# Side-chain swaps in a minibinder against the toxin RelE

Target, the addiction module toxin RelE from a Paracoccaceae bacterium: MHTVVETPNFSRNVDKVLGDENYHELIDFLAWNPLAGDEIPGTGGVRKIRIAASGRGKRGGARVVYFHGGIAIPVYLLMIYPKSAQEDITPRERQVLKNLAAVLRKKGKEGK

Starting minibinder, 72 residues: EEEDDSNFSDDEEELIAIKEVIVEILRQLGLDKEAAELRQFFRDNRDTMREKMPEIEEKLNKYLAIVEEALQ

Predicted structure:
């Protein structure tokens, strides 16, 4: 089980996307299953996962972007948004995410 | 504060989210001037983000390097 840390952006948006039950399910799920999401290629640990979100979008749901760097590193919840757009991350955004992942990995290891 | 008329694309919103993560880490490290500088940069460029995406991405990388060095 991993510690899950919410970022300010995630916390601000999660109530708009998830109800309380789905929120707790997400937190519990990622705490025990941080590898369930698909790694965004070239980022070194940034993952995306689709989850059931609102009762409105039965086919849709939400996309959660998070970082998982290893057993001793918290799971960082970075972004959440409704899955109504099909945009991929650009190569330049991938480089920024790669650098963010490196920072989060070092920050998480600081507590060893 | 009704700025839902901001027309940020998903790509622009992602950079803003990353900026907020970096700002929070900078503040936790006591680097408040750097956090304020990064926030001001985003405010100064809010209307031109799409045209300046490479510059914004480079700025984010600069502050990530500062954070990484401070964590060593």
């Amino acid at each position: 089980m991993h510690t899950v840390v919410e970022t300010p952006n995630f916390s601000r948006n999660v109530d708009k996307v998830l109800g309380d039950e789905n929120y707790h399910e997400l937190i519990d799920f990622l705490a025990w299953n941080p590898l369930a999401g698909d790694e965004i290629p070239g980022t070194g640990g940034v993952r995306k996962i689709r989850i059931a979100a609102s009762g409105r979008g039965k086919r849709g749901g939400a996309r959660v972007v998070y970082f998982h760097g290893g057993i001793a590193i918290p799971v960082y919840l970075l972004m959440i948004y409704p899955k109504s757009a099909q945009e991929d991350i650009t190569p330049r955004e991938r480089q920024v995410l790669k650098n963010l992942a490196a920072v989060l990995r070092k920050k998480g290891k600081e507590g060893k | 504060e009704e700025e839902d008329d901001s027309n940020f694309s998903d790509d622009e919103e992602e950079l803003i989210a990353i900026k907020e993560v970096i700002v929070e880490i900078l503040r936790q490290l006591g680097l408040d001037k750097e956090a304020a500088e990064l926030r001001q940069f985003f405010r100064d460029n809010r209307d031109t983000m799409r045209e300046k995406m490479p510059e914004i991405e480079e700025k984010l990388n600069k502050y990530l390097a500062i954070v990484e060095e401070a964590l060593q």

The site on RelE centred on a hydrophobic surface formed by strand residues L78 and M79 and helix residues V96, L97, L100 and V103. Around it lay the target's polar N9 and N99, acidic E87 and E93, and basic R12, R92, K106 and K107. The binder faced this site with helices 1 and 3.

All structures and binding outcomes here were computed by a prediction model, and none was measured in the lab. Each mutant was made from, and compared with, the best design so far. Swaps always refer to the binder.

## D11P and L60H

D11, in helix 1, lay against target E93 and near the equally negative E87, while L60, in helix 3, touched target V96. The mutant underperformed in silico and was dropped. It could not be placed reliably on RelE. Proline may have disturbed the helix, or histidine may have been too polar for its neighbour.

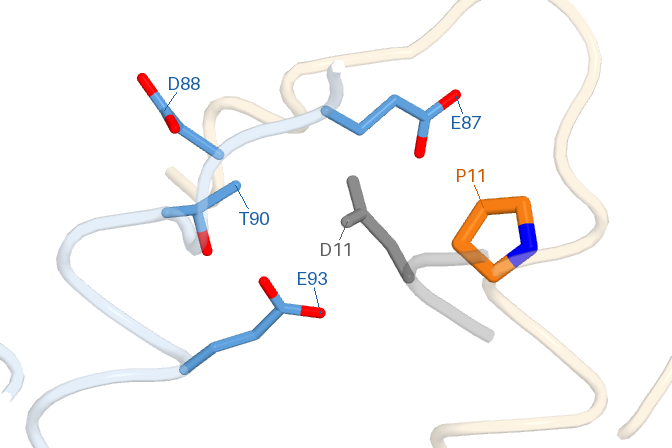
D11P laid onto the earlier design's pose near target E87 and E93, with the old side chain gray, the new one orange and target residues blue. In every panel, a dashed line is a polar contact in that particular model; some don't hold up in repeat predictions, and the text doesn't count them.

## D10N and V21S

In helix 1, D10 sat near the like charge of target E87, and V21 rested on target T7. Predicted affinity fell, so the starting design stayed. The mutant's position on RelE was uncertain. Losing valine's hydrophobic surface may have outweighed any relief of repulsion, but the two effects were not separated.

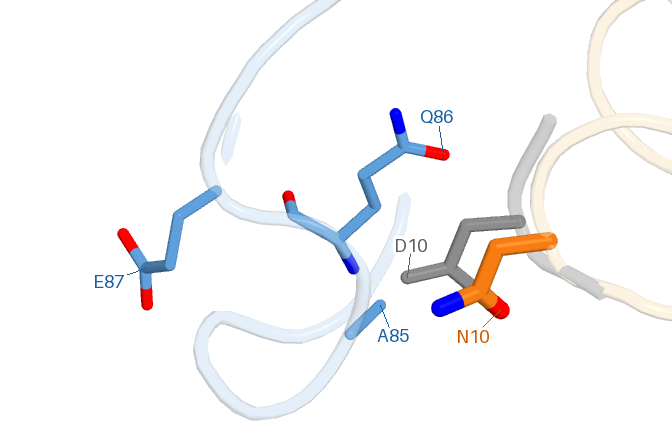
D10N beside target A85, Q86 and E87.

## E68F

E68, in helix 3, lay along target K106 and formed a salt bridge with it. Phenylalanine here was predicted to be harmful and was not kept. No dependable complex emerged, although a neutral ring could not have preserved the charge pair, which may explain the loss.

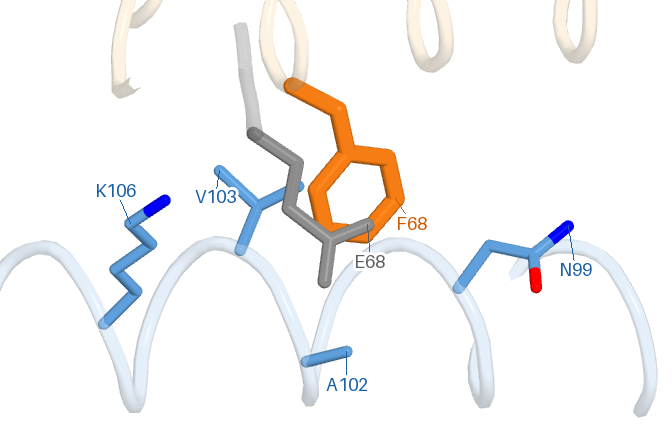
E68F with target N99, A102, V103 and K106.

## N61Y

N61, in helix 3, made a hydrogen bond to target N99. With tyrosine, the modelled interface deteriorated, and asparagine stayed. The model gave no trustworthy view of the new contacts. Tyrosine's hydroxyl probably reached too far to replace the bond made by the short amide.

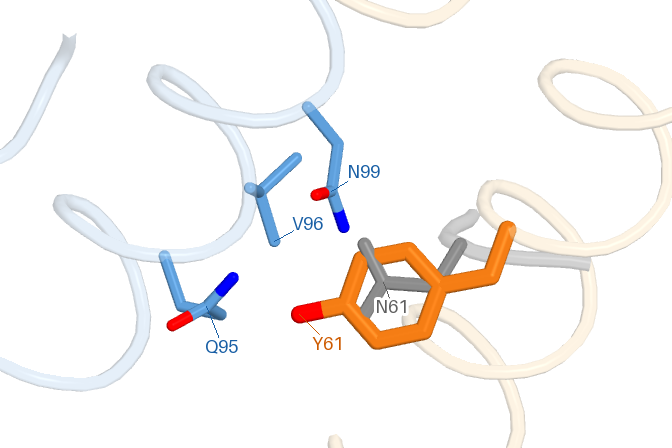
N61Y facing target Q95, V96 and N99.

## E68A

This swap cut E68, the salt-bridge partner of target K106, back to a methyl group. The mutant was predicted to bind more weakly and was set aside. Its placement was also unreliable. Since both a large and a small neutral residue fared worse, the starting design seemed to depend on the charge pair.

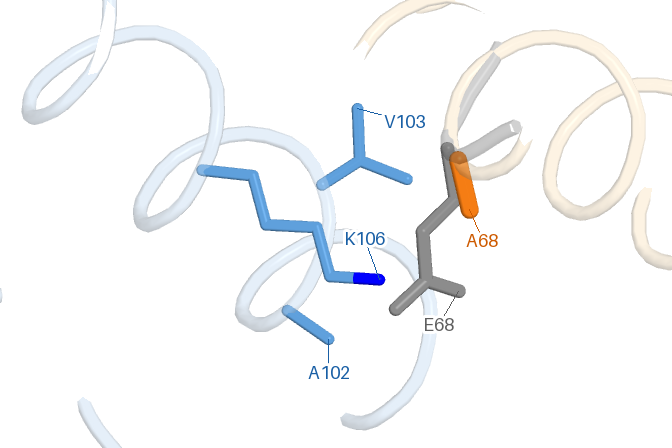
E68A next to target A102, V103 and K106.

## D10Y and P54N

D10 was close to the acidic target E87, and P54, in helix 3, leaned on target R92. Together the swaps lowered predicted affinity, and neither was retained. With no well-defined binding arrangement, the contacts could not show whether tyrosine's bulk or the loss of proline was responsible.

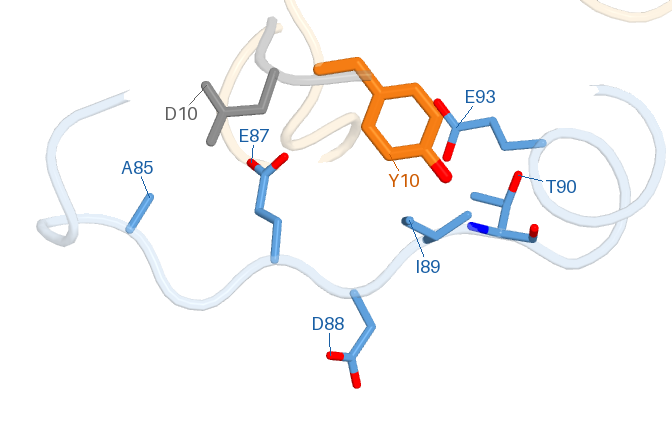
D10Y laid onto the earlier design's pose, near target A85, E87, I89 and E93.

## V67L

V67, in helix 3, touched target V103. The leucine mutant outperformed the start in silico and became the best design so far. L67 met the same valine, while the binder's D11 stopped packing against target E93. Leucine reaches further and favors a helix more than valine does, so it may have improved the fit or steadied helix 3.

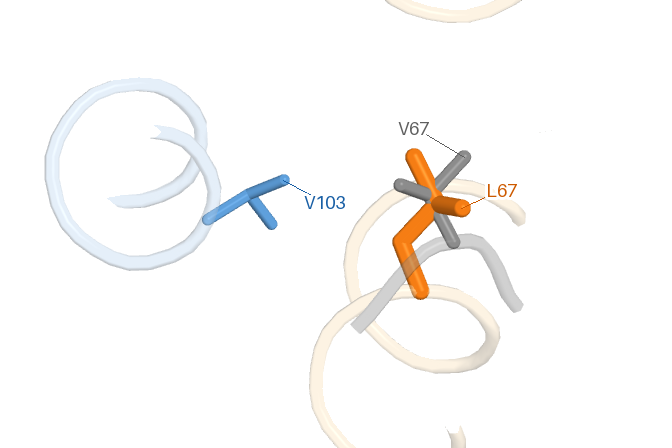
V67L against target V103.

## L67H

Histidine replaced the new L67, which had rested on target V103. Predicted affinity fell sharply, and leucine stayed. The model no longer settled on a credible complex. A polar ring was probably a poor partner for a hydrophobic spot that had accepted both valine and leucine.

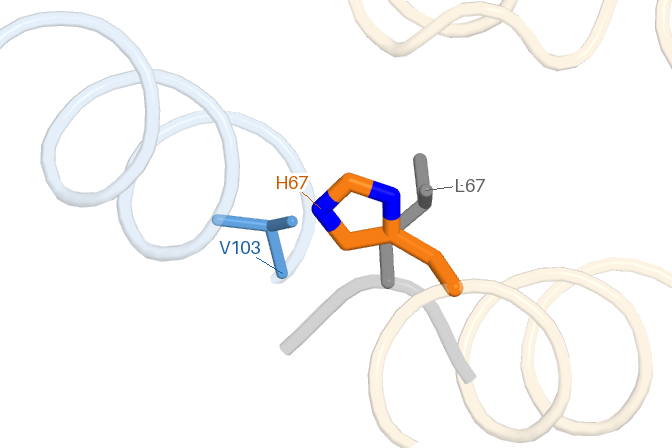
L67H against target V103.

## E13N and E14L

In helix 1, E13 only grazed target N9, while E14 lay on target M79 with its charge near target E93. The modelled interface improved, and both swaps were carried forward.

The binder's N13 formed a hydrogen bond to target N9 and touched M79, and L14 nestled against target M79, E93 and L97. Elsewhere, binder D11 regained target E93 and binder A17 reached target L78, though binder V21 left target T7. Trading an acid for leucine likely suited this hydrophobic patch and eased repulsion, but the new hydrogen bond could also have contributed.

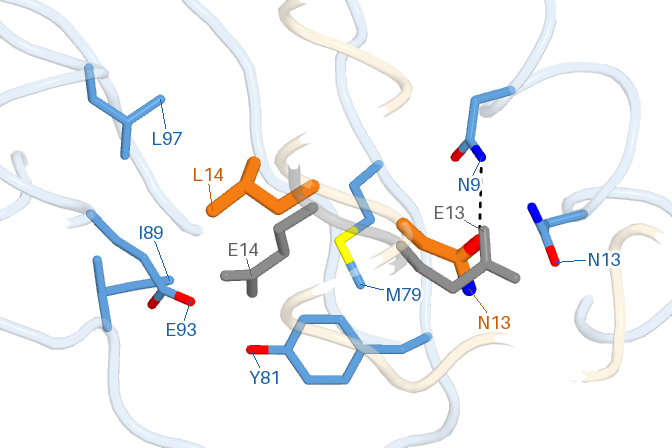
E14L and E13N among target N9, M79, E93 and L97.

## S6Y and L71V

S6, in a binder loop, brushed target K16, and L71, in helix 3, lay across target K106 and K107. Predicted affinity was essentially unchanged, so the pair was not adopted. Y6 found no lasting partner, and V71 kept only target K106. Binder D10 and D11 picked up contacts with target Q86. These peripheral changes may have been minor or may have cancelled out.

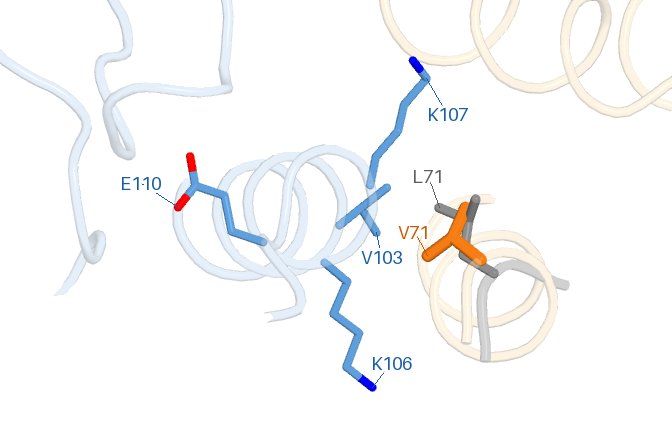
L71V near target V103, K106, K107 and E110.

## D11R

D11 touched target E93 and had a backbone hydrogen bond to target E87, but its charge sat close to both acids. The arginine mutant was predicted to bind more tightly and took over as the best design so far.

R11 packed against both glutamates and formed a salt bridge with target E93. Turning repulsion into attraction was the likely cause. Along the helix, V21 returned to target T7, while L14 lost target E93 and A17 lost target L78.

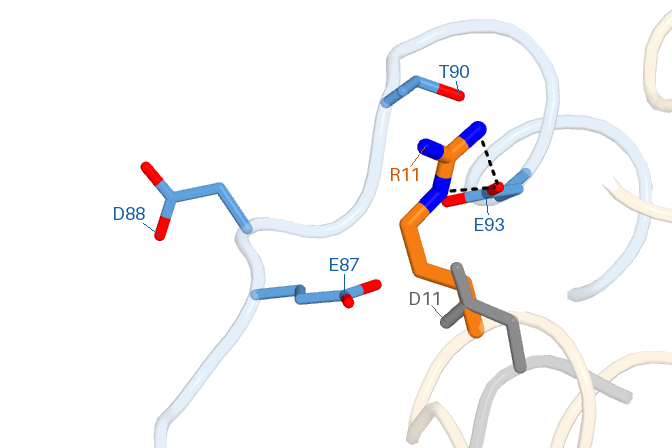
D11R with target E87, D88, T90 and E93.

## D10V and I18V

D10 made only glancing contact with target M79, Y81 and the stretch from S84 to E87. I18, also in helix 1, sat on target V96, L97 and L100. Predicted affinity rose, and both valines were kept.

V10 settled against target Y81, A85 and E87, with a backbone hydrogen bond to the last, while V18 held target V96 and L100 but gave up L97. Nearby, binder A17 moved from target N9 to L78, binder N13 and E20 gained contacts with target N9, and binder V21 left target T7. A small nonpolar residue at position 10 plausibly fitted better than an acid, although neither swap was tested alone.

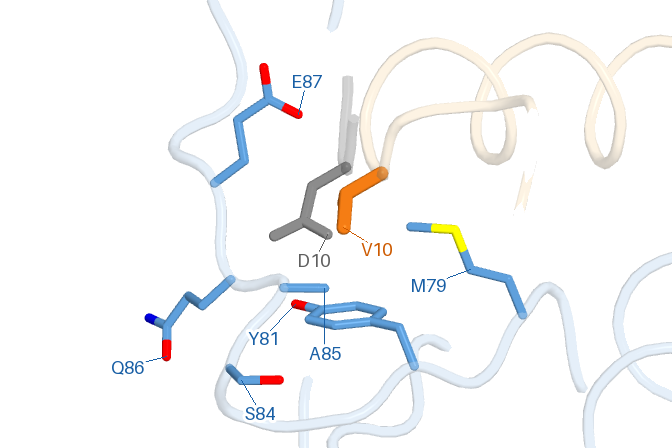
D10V beside target M79, Y81, A85 and E87.

## N13Q and E68M

The binder's N13 was hydrogen-bonded to target N9. E68 by now rested on target V103, without its earlier salt bridge. The pair was predicted to be harmless but offered no gain and was left out.

Q13 lost the hydrogen bond and only skimmed RelE, whereas M68 spread over target A102, V103 and K106. The added packing may have offset the lost bond, or neither mattered much in this design.

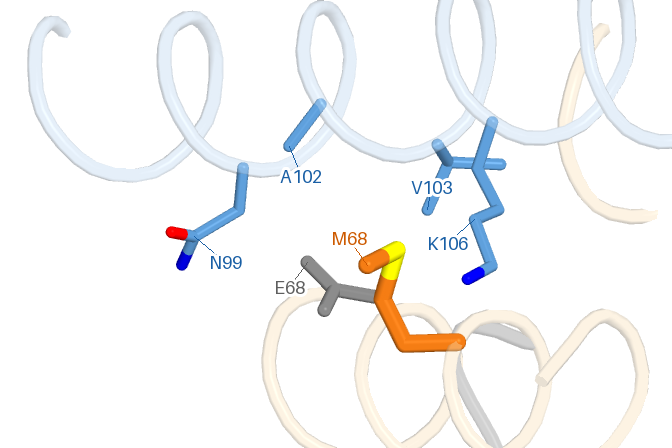
E68M with target N99, A102, V103 and K106.

## V21N and L60F

At this stage V21 touched target L100, and L60 still touched target V96. The mutant underperformed in silico and was discarded. N21 lay against target T7 instead, and F60 stayed on target V96. Among several shifts in helix 1, V18 lost target L100 and A17 lost target L78. Poorer coverage of the hydrophobic centre was a likely cause, whether the polar asparagine or the bulky ring brought it about.

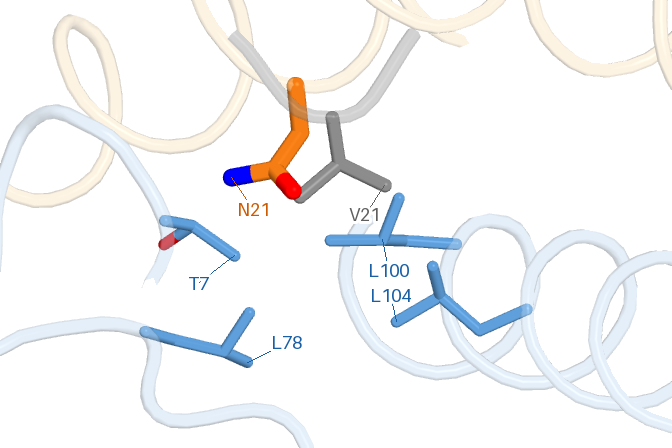
V21N among target T7, L78, L100 and L104.

## L14K and N61Y

L14 sat on target M79 and L97, and N61 held its hydrogen bond to target N99. These swaps were predicted to be harmful together, leaving the best design so far unchanged.

K14 kept target M79 and gained a salt bridge to E93 and a hydrogen bond to the backbone of D88, but lost L97. Y61 lay over target Q95, V96 and N99 without the hydrogen bond, and binder L60 came off target V96. The new polar contacts apparently did not repay these losses. Since N61Y had already lowered predicted affinity alone, lysine was not necessarily at fault.

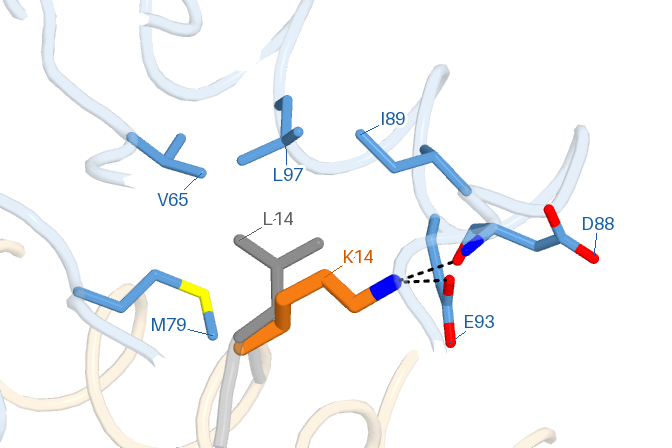
L14K near target M79, D88, E93 and L97.

## E57A

E57, in helix 3, formed a salt bridge with target R92 and touched target V96 and the like-charged E93. With alanine, the modelled interface held level, and the swap was not taken up. A57 simply packed against target R92. Removing an attraction and a repulsion at once may have left little net effect.

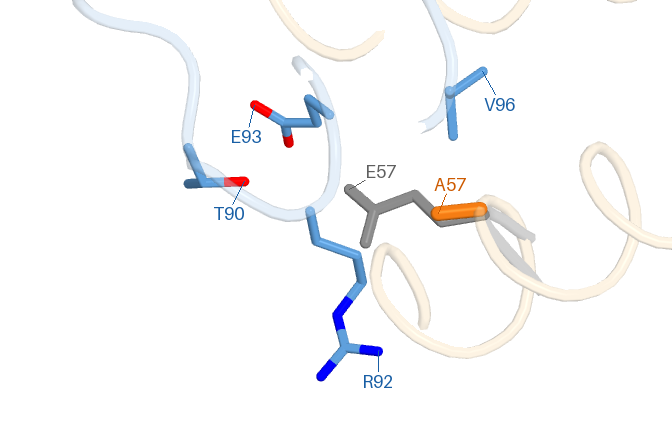
E57A facing target T90, R92, E93 and V96.

## P54E and E57A

Both original residues engaged target R92, P54 through a backbone hydrogen bond and E57 through its salt bridge. In silico, the mutant roughly matched the best design so far and did not replace it. E54 took over the salt bridge, and both new side chains touched the arginine. The charge pair could evidently move by one helical turn, with no apparent benefit.

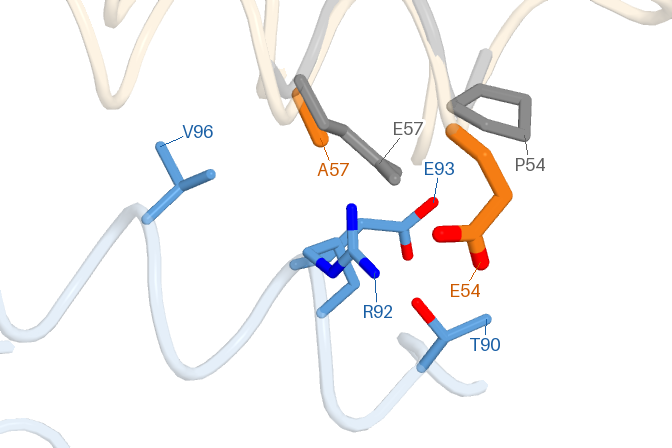
E57A and P54E around target R92, E93 and V96.

## E68K

This swap reversed the charge of E68, which lay on target V103. Predicted affinity stayed about the same, and glutamate was retained. K68 made a hydrogen bond to target N99 and ran along N99, V103 and K106. With no salt bridge left to lose, the position seemed more tolerant than in the starting design.

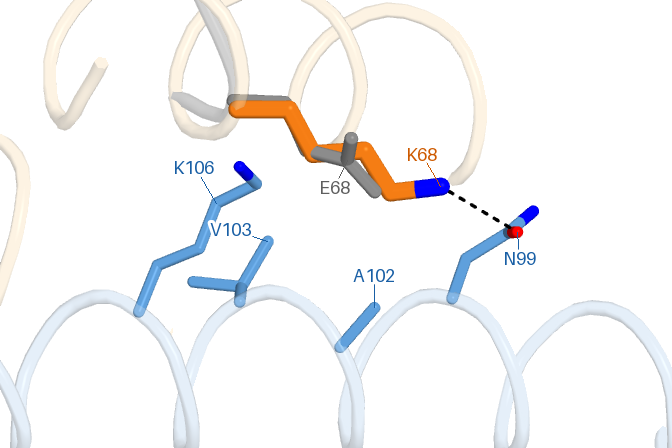
E68K beside target N99, A102, V103 and K106.

## The best design overall

The best design carried D10V, D11R, E13N, E14L, I18V and V67L. It was predicted to bind far more tightly than the start, and its interface was modelled with confidence.

Final sequence: EEEDDSNFSVRENLLIAVKEVIVEILRQLGLDKEAAELRQFFRDNRDTMREKMPEIEEKLNKYLAILEEALQ

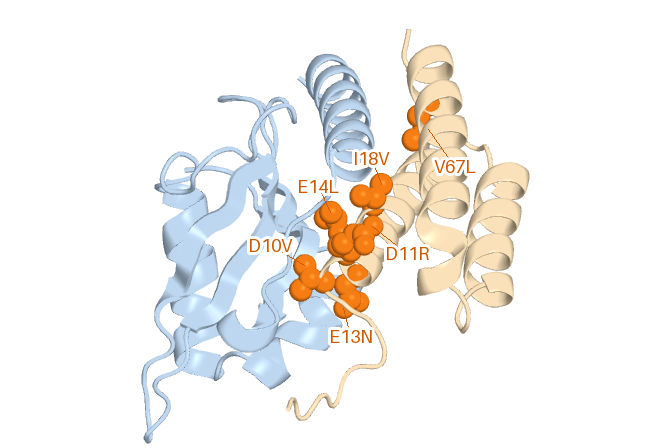
The whole final complex, with RelE pale blue, the binder pale orange and the side chains that differ from the start as orange spheres.

## What RelE wants from a binder

The predictions favored aliphatic side chains across the centre of the site. From binder helix 1, L14, A17, V18 and V21 covered target L78, M79, V96, L97 and L100. From helix 3, L60, L64 and L67 followed the target helix from V96 to V103. The clearest evidence came from position 67, where leucine ranked above valine and histidine far below leucine.

At the acidic edge, around target E87 and E93, the predictions favored replacing the binder's own acids. Arginine at position 11 helped by itself, while valine at 10 and leucine at 14 each belonged to a favorable pair. Short amides at binder positions 13 and 61 supplied hydrogen bonds to target N9 and N99, though the first could be lost without net cost when E68M came with it.

On the basic rim, binder E20 paired with target R12, and binder I25 and Q28 met target K107, but these were never varied. Binder positions 54, 57, 68 and 71 accepted changes in the later designs, although the start preferred glutamate at 68.

The predictions argued against acids facing the target's acidic edge, histidine at binder position 67 and tyrosine at 61. Less firmly, because they appeared only in paired swaps, they also disfavored polar residues at 21 and aromatic rings at 60.